# Designing a minibinder for an S-protein homolog

The target was an S-protein homolog from Lamiales.

Target sequence: MNSLLKITVLSLVLTMSEALYPKSHVTIADTINGNPITAHCYSVDDDLGTHQLFFQQQFSWTFRYKLIGETRFYCDINTQFGQGKFRVYDNDKLVNQCGLNCVWQVQPNGPCLQLKQGGQSCEPWQ

Starting binder: DEETEELKELVKALIKTAESKMRKIRKKKEKLANNEEVVEIAERQLARLQSVKEKLEAILEILEEEQ

This is the structural model for those sequences.
Amino acid sequence: MNSLLKITVLSLVLTMSEALYPKSHVTIADTINGNPITAHCYSVDDDLGTHQLFFQQQFSWTFRYKLIGETRFYCDINTQFGQGKFRVYDNDKLVNQCGLNCVWQVQPNGPCLQLKQGGQSCEPWQ
Amino acid sequence: DEETEELKELVKALIKTAESKMRKIRKKKEKLANNEEVVEIAERQLARLQSVKEKLEAILEILEEEQ
Repeated sequence: MNSLLKITVLSLVLTMSEALYPKSHVTIADTINGNPITAHCYSVDDDLGTHQLFFQQQFSWTFRYKLIGETRFYCDINTQFGQGKFRVYDNDKLVNQCGLNCVWQVQPNGPCLQLKQGGQSCEPWQ
Repeated sequence: DEETEELKELVKALIKTAESKMRKIRKKKEKLANNEEVVEIAERQLARLQSVKEKLEAILEILEEEQ
């Protein structure tokens, strides 16, 4: 009896796991036909490193979407046209704009988020 | 016995955890109600947690009868 109950409780604990949440994707794409750009992307828990991107190259990563708590990623982006620190993902406002697949196209005027319903939302350089 | 009492306390704590998670997910679902992807994820997780909670409650009843 107790052993069966313990096995059942363990199974229920695993069922509560966030490992069953769907994956989210973020992409930083260089669309500047010019000098390479750099992007240093990170969260409070993860440093994704600094990536040099040539024209039409991109950097992307995957993580579990979370309903509880905060998930935020930032990228420090440097280009020949400007630079800045940009919040490229959060599980509240930005997920509402781009869904589970957020694509930023880095353009001469700034990084531009591809919107779910079409078009872009661009951030100015800082 | 000690083993049964320990399992009973664990089950009670897990029920509270499931309830807390469900409350937070409902709040997020309300905040992002216009986002169909988030709403679908939230509804799926709420259904899963409700099922888990019901099973934990049944286990707790069994453990209390053994007292």

Every structure and outcome here was computed, and none was confirmed by experiment.

## The binder's tail and helices

The first candidate was E66->I, in the binder's tail. Its predicted interaction kept about the strength of the starting design, our first parent. The glutamate had only grazed target M1 and N2, and isoleucine found no lasting partner, so little seemed at stake here. The parent stayed.

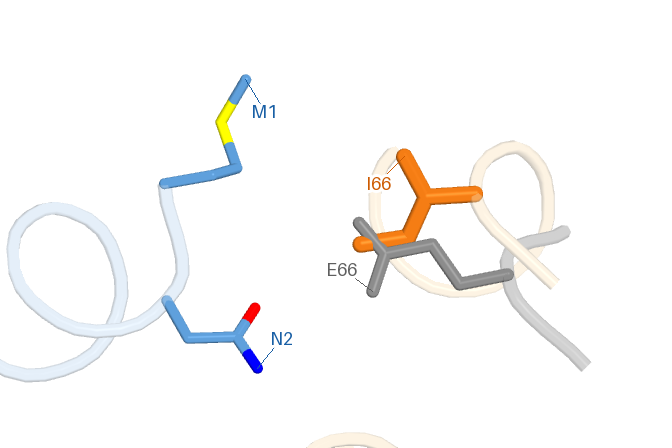
E66->I near target M1 and N2, with the old side chain gray, the new one orange and target residues blue. The close-ups each come from a single predicted structure, whose polar contacts are dashed; the text follows the consensus of the predictions, so the two can differ.

Next came L7->R in the first helix and A42->L in the second. There was reason to expect much weaker binding. L7 had rested against target K6, and A42 against target L67, but the candidate could not be placed reliably. Arginine may have repelled the lysine, or leucine crowded its neighbor; we could not tell which.

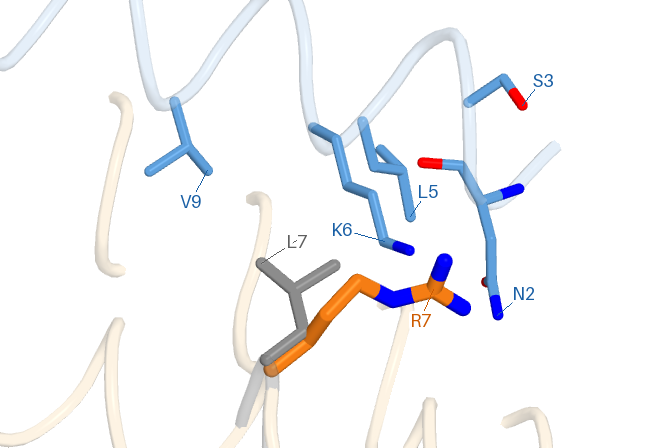
L7->R overlaid on the parent's pose, near target L5, K6 and V9.

## The connecting loop and its flanks

What N35->Y produced, in the loop between the helices, was tighter predicted binding. Asparagine had hydrogen-bonded to target K116 and the backbone of target V95. Tyrosine instead lay against target D92, K93 and N96, and binder E36 gained a backbone hydrogen bond to that N96. A broad ring apparently served this polar patch better than a small amide. This became the parent.

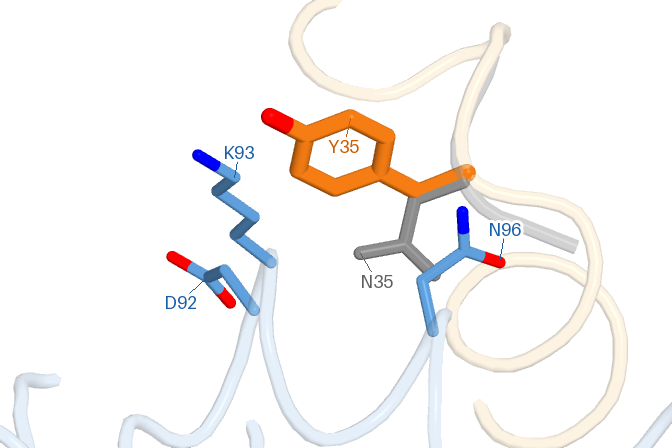
N35->Y beside target D92, K93 and N96, with the old binder overlaid on the new pose.

Then came K28->R in the first helix with R48->E in the second. The modeled complex suggested much looser binding. R28 kept the salt bridge to target D92 and added backbone partners in target K66, G69 and N91. But E48, unable to donate a hydrogen bond, lost arginine's link to the backbone of target T15, and binder Y35 left target D92 and K93. The extra bonds evidently did not compensate, and we kept the parent.

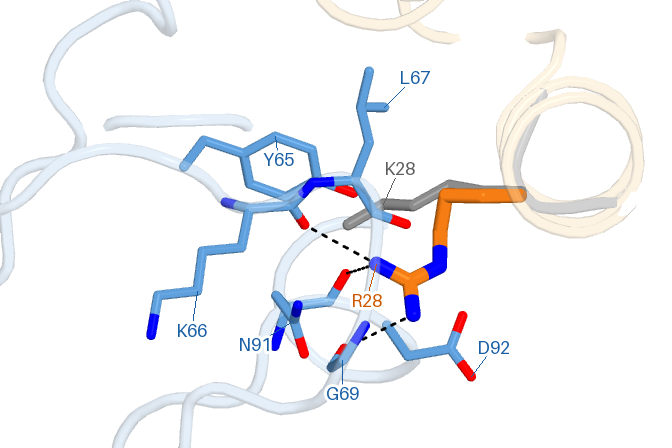
K28->R among target K66, L67, G69, N91 and D92, with the old binder overlaid on the new pose.

The candidate pairing I25->L in the first helix with E36->F at the start of the second gained predicted strength over the parent. L25 retained target L67 but let go of target I68, while position 36 kept its backbone bond to target N96. Binder E37 and V38 now also settled against that asparagine. The region may have seated better, though neither substitution could take sole credit. Both were carried forward in the new parent.

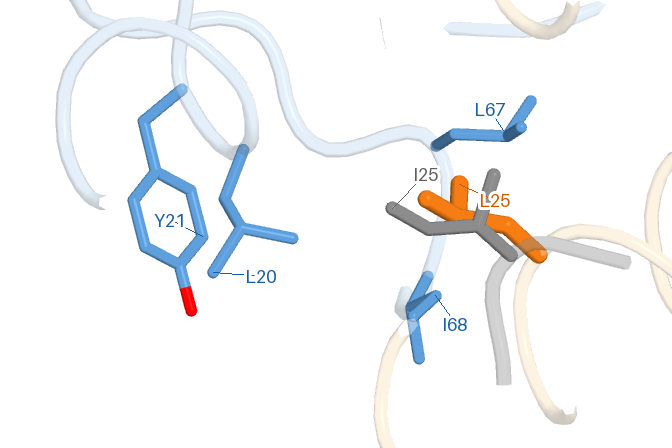
I25->L near target L20, Y21, L67 and I68.

With Y35->A and R48->E, we had reason to expect far weaker binding, and no dependable pose emerged. Alanine removed the ring that had covered target D92, K93 and N96. Binder R48 had by now been lying against target E18 and A19, so glutamate there could have brought like charges together. Either might explain the loss.

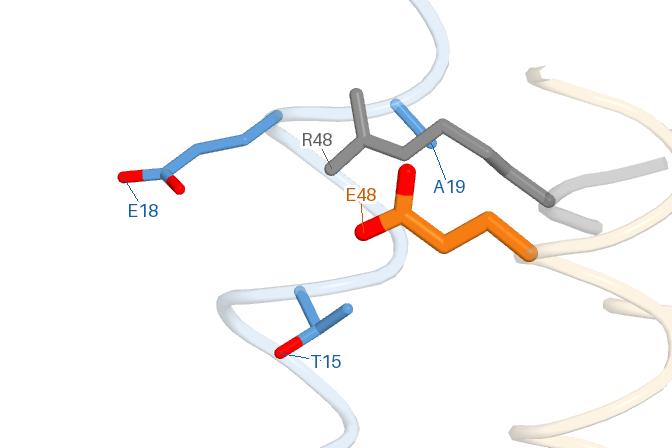
R48->E near target T15, E18 and A19.

## Along the second helix

What L49->F produced was much weaker predicted binding. Phenylalanine touched the same target M16, A19 and L20 as leucine had. Nearby, however, binder Q45 lost its bond to the backbone of target A19, and binder R48 left target E18. The ring was probably too bulky to let the helix sit as before.

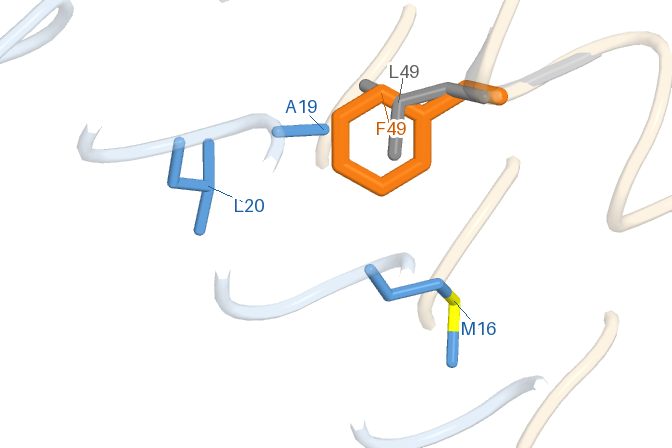
L49->F against target M16, A19 and L20.

The modeled complex suggested that F36->A greatly loosened binding. The backbone bond to target N96 survived, and binder Q45 even gained contact with target L67. Phenylalanine evidently mattered, but the contacts did not explain why.

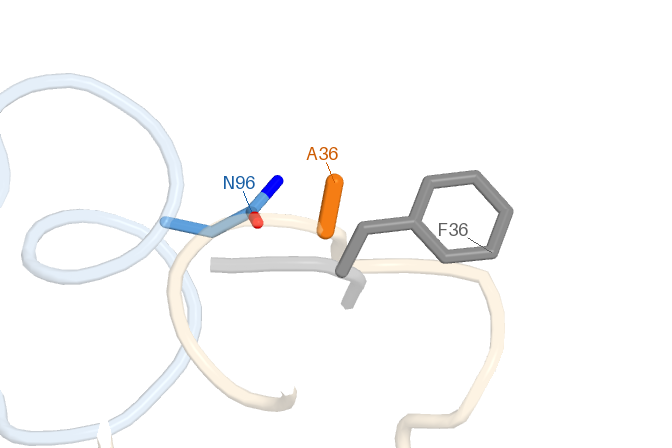
F36->A beside target N96.

## Across both helices and the loop

The candidate with K21->M in the first helix and Y35->N in the loop lost much predicted strength against the parent. Methionine kept target L20 and added target M16. Asparagine, though, retained only target N96, and binder residues 36 and 37 lost their backbone bonds to it. That fit the earlier preference for tyrosine, without clearing the methionine.

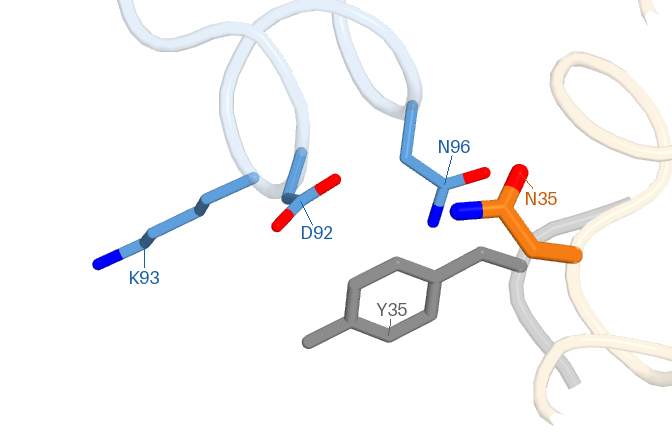
Y35->N near target D92, K93 and N96.

For K28->R with L56->E, there was reason to expect much weaker binding, and the placement was uncertain. K28 had leaned on target L67, and L56, in the second helix, on target L12. Burying a charge against leucine would be costly, although this pair did not isolate that effect.

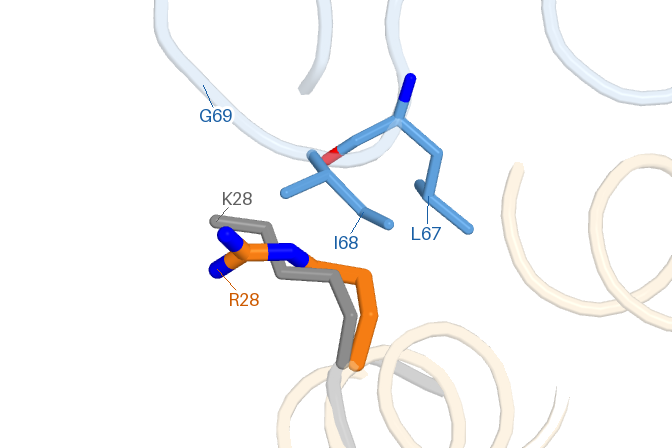
K28->R overlaid on the parent's pose, near target L67, I68 and G69.

What V11->L produced, in the first helix, was weaker predicted binding. Valine had scarcely reached target V9, whereas leucine made proper contact. Yet binder L7 lost target K6, binder I59 lost target T8, and binder R48 lost target E18. The longer side chain may have nudged the helices out of place.

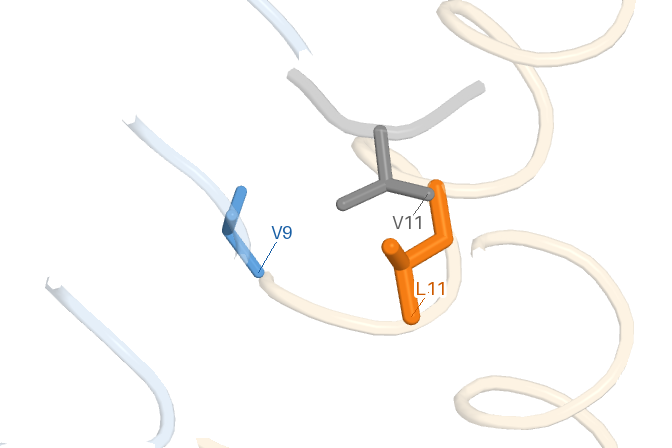
V11->L beside target V9.

The modeled complex suggested that L56->M left binding about unchanged. Methionine met target L12 just as leucine had, while contacts elsewhere came and went. A flexible hydrophobic side chain appeared to be an adequate replacement, but the parent stayed.

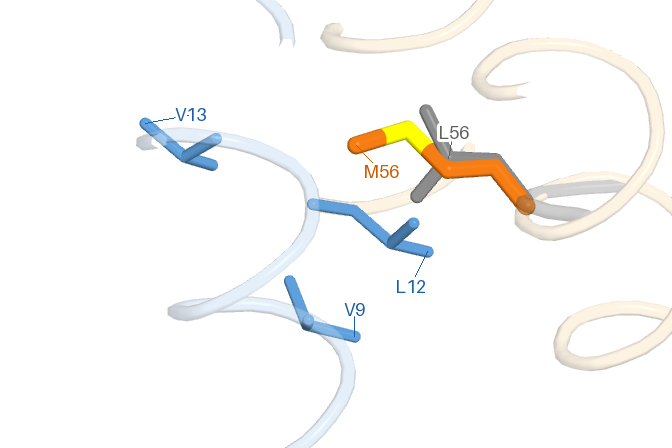
L56->M near target V9, L12 and V13.

The R48->H candidate lost a great deal of predicted strength. Histidine gave up target E18 and A19, touching target T15 and L20 instead and bonding to the backbone of the threonine. Farther off, binder Y35 left target D92 and K93. Arginine's reach and positive charge may have better suited the neighborhood of target E18.

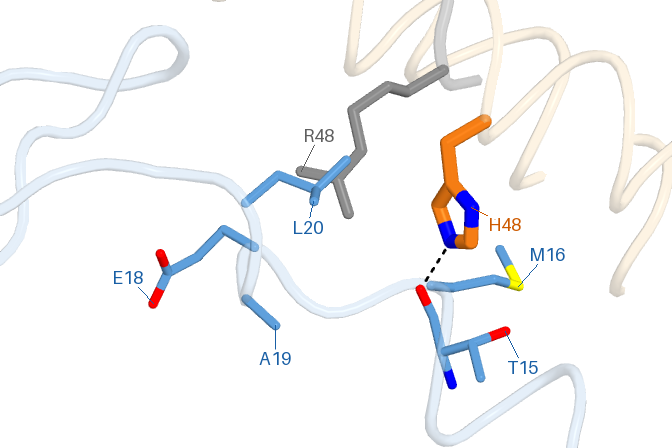
R48->H among target T15, M16, E18, A19 and L20.

## Around the loop and the amino termini

There was reason to expect that Y35->D made binding far weaker. Aspartate hydrogen-bonded to target N96 but lost target D92 and K93, and the backbone bonds from binder residues 36 and 37 disappeared. Charge repulsion from target D92 may have contributed, but neutral asparagine had also fared worse than tyrosine, which pointed to the missing ring.

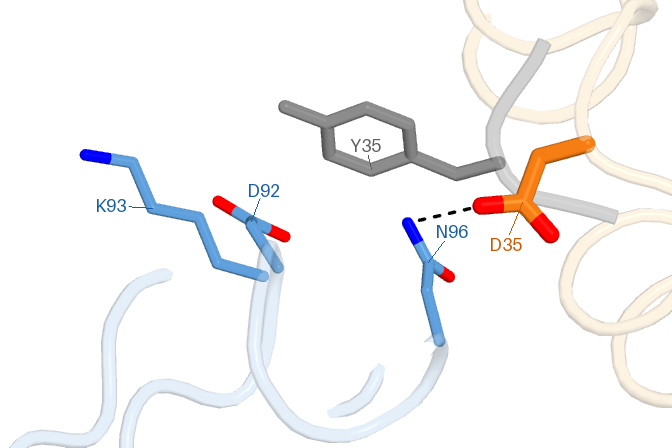
Y35->D near target D92, K93 and N96.

What K28->R with F36->E produced was much weaker predicted binding. Arginine traded lysine's side-on contact with target L67 for bonds to the backbone of target L67 and N91. E36 kept its backbone bond to target N96, while binder Q45 lost its bonds to target A19 and L20. The result agreed with a preference for F36, though arginine could have shared the responsibility.

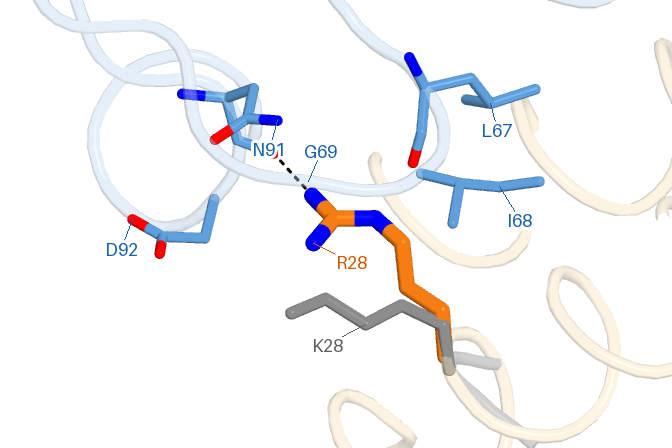
K28->R near target L67, I68, N91 and D92.

For T4->S with L7->Y, early in the first helix, the modeling suggested far looser binding and gave no trustworthy pose. T4 had hydrogen-bonded to target N2, and L7 had nestled against target K6 and V9. Serine could in principle keep such a bond, so tyrosine's bulk was a plausible cause, but it was not tested alone.

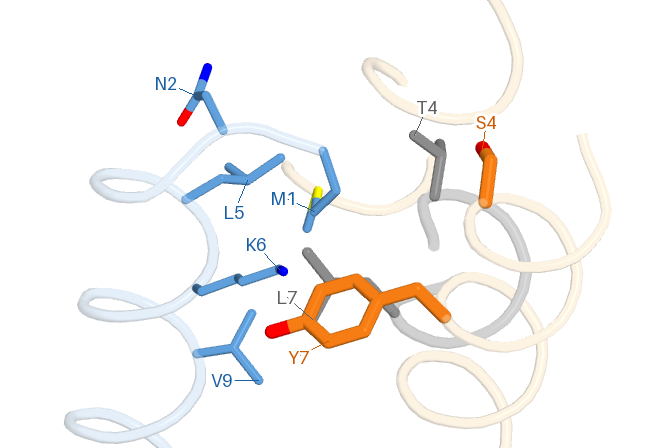
T4->S and L7->Y near target M1, N2, L5, K6 and V9.

## The whole interface

The best design carried I25->L, N35->Y and E36->F. It was predicted to bind far better than the start, with a confidently modeled interface.

Final binder: DEETEELKELVKALIKTAESKMRKLRKKKEKLANYFEVVEIAERQLARLQSVKEKLEAILEILEEEQ

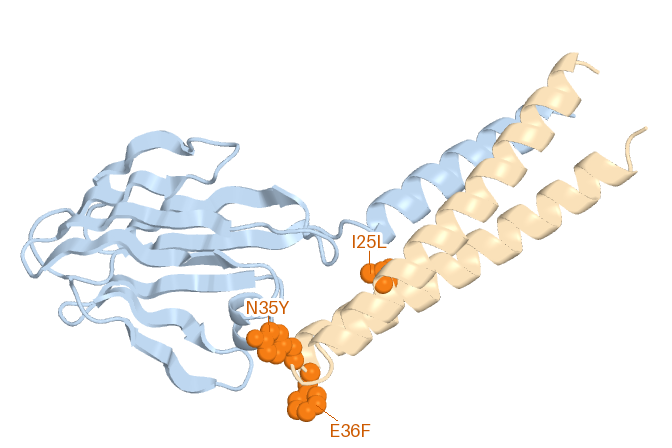
The final complex, with the target pale blue, the binder pale orange and the changed side chains as orange spheres.

So what did this target want? The predictions favored aliphatic side chains along its amino-terminal helical stretch: binder L7, L14, L49, V52, L56, I59 and L63 covered a strip from target L5 to L20. Methionine was tolerated at binder position 56, but extra bulk at 11 or 49 was disfavored. Binder Q45 bonded to the backbone of target A19 and L20, and arginine was preferred to histidine at 48, beside target E18.

Farther along, binder L25 and K28 met target L67. The predictions favored tyrosine at binder position 35, across target D92, K93 and N96, and phenylalanine at 36, with binder E37 and V38 also meeting target N96. Small replacements for those two rings were best avoided. Arginine at 28, glutamate at 48 or 56, and replacements for L7 appeared only in unfavorable pairs, so they called for caution, with their individual effects unresolved.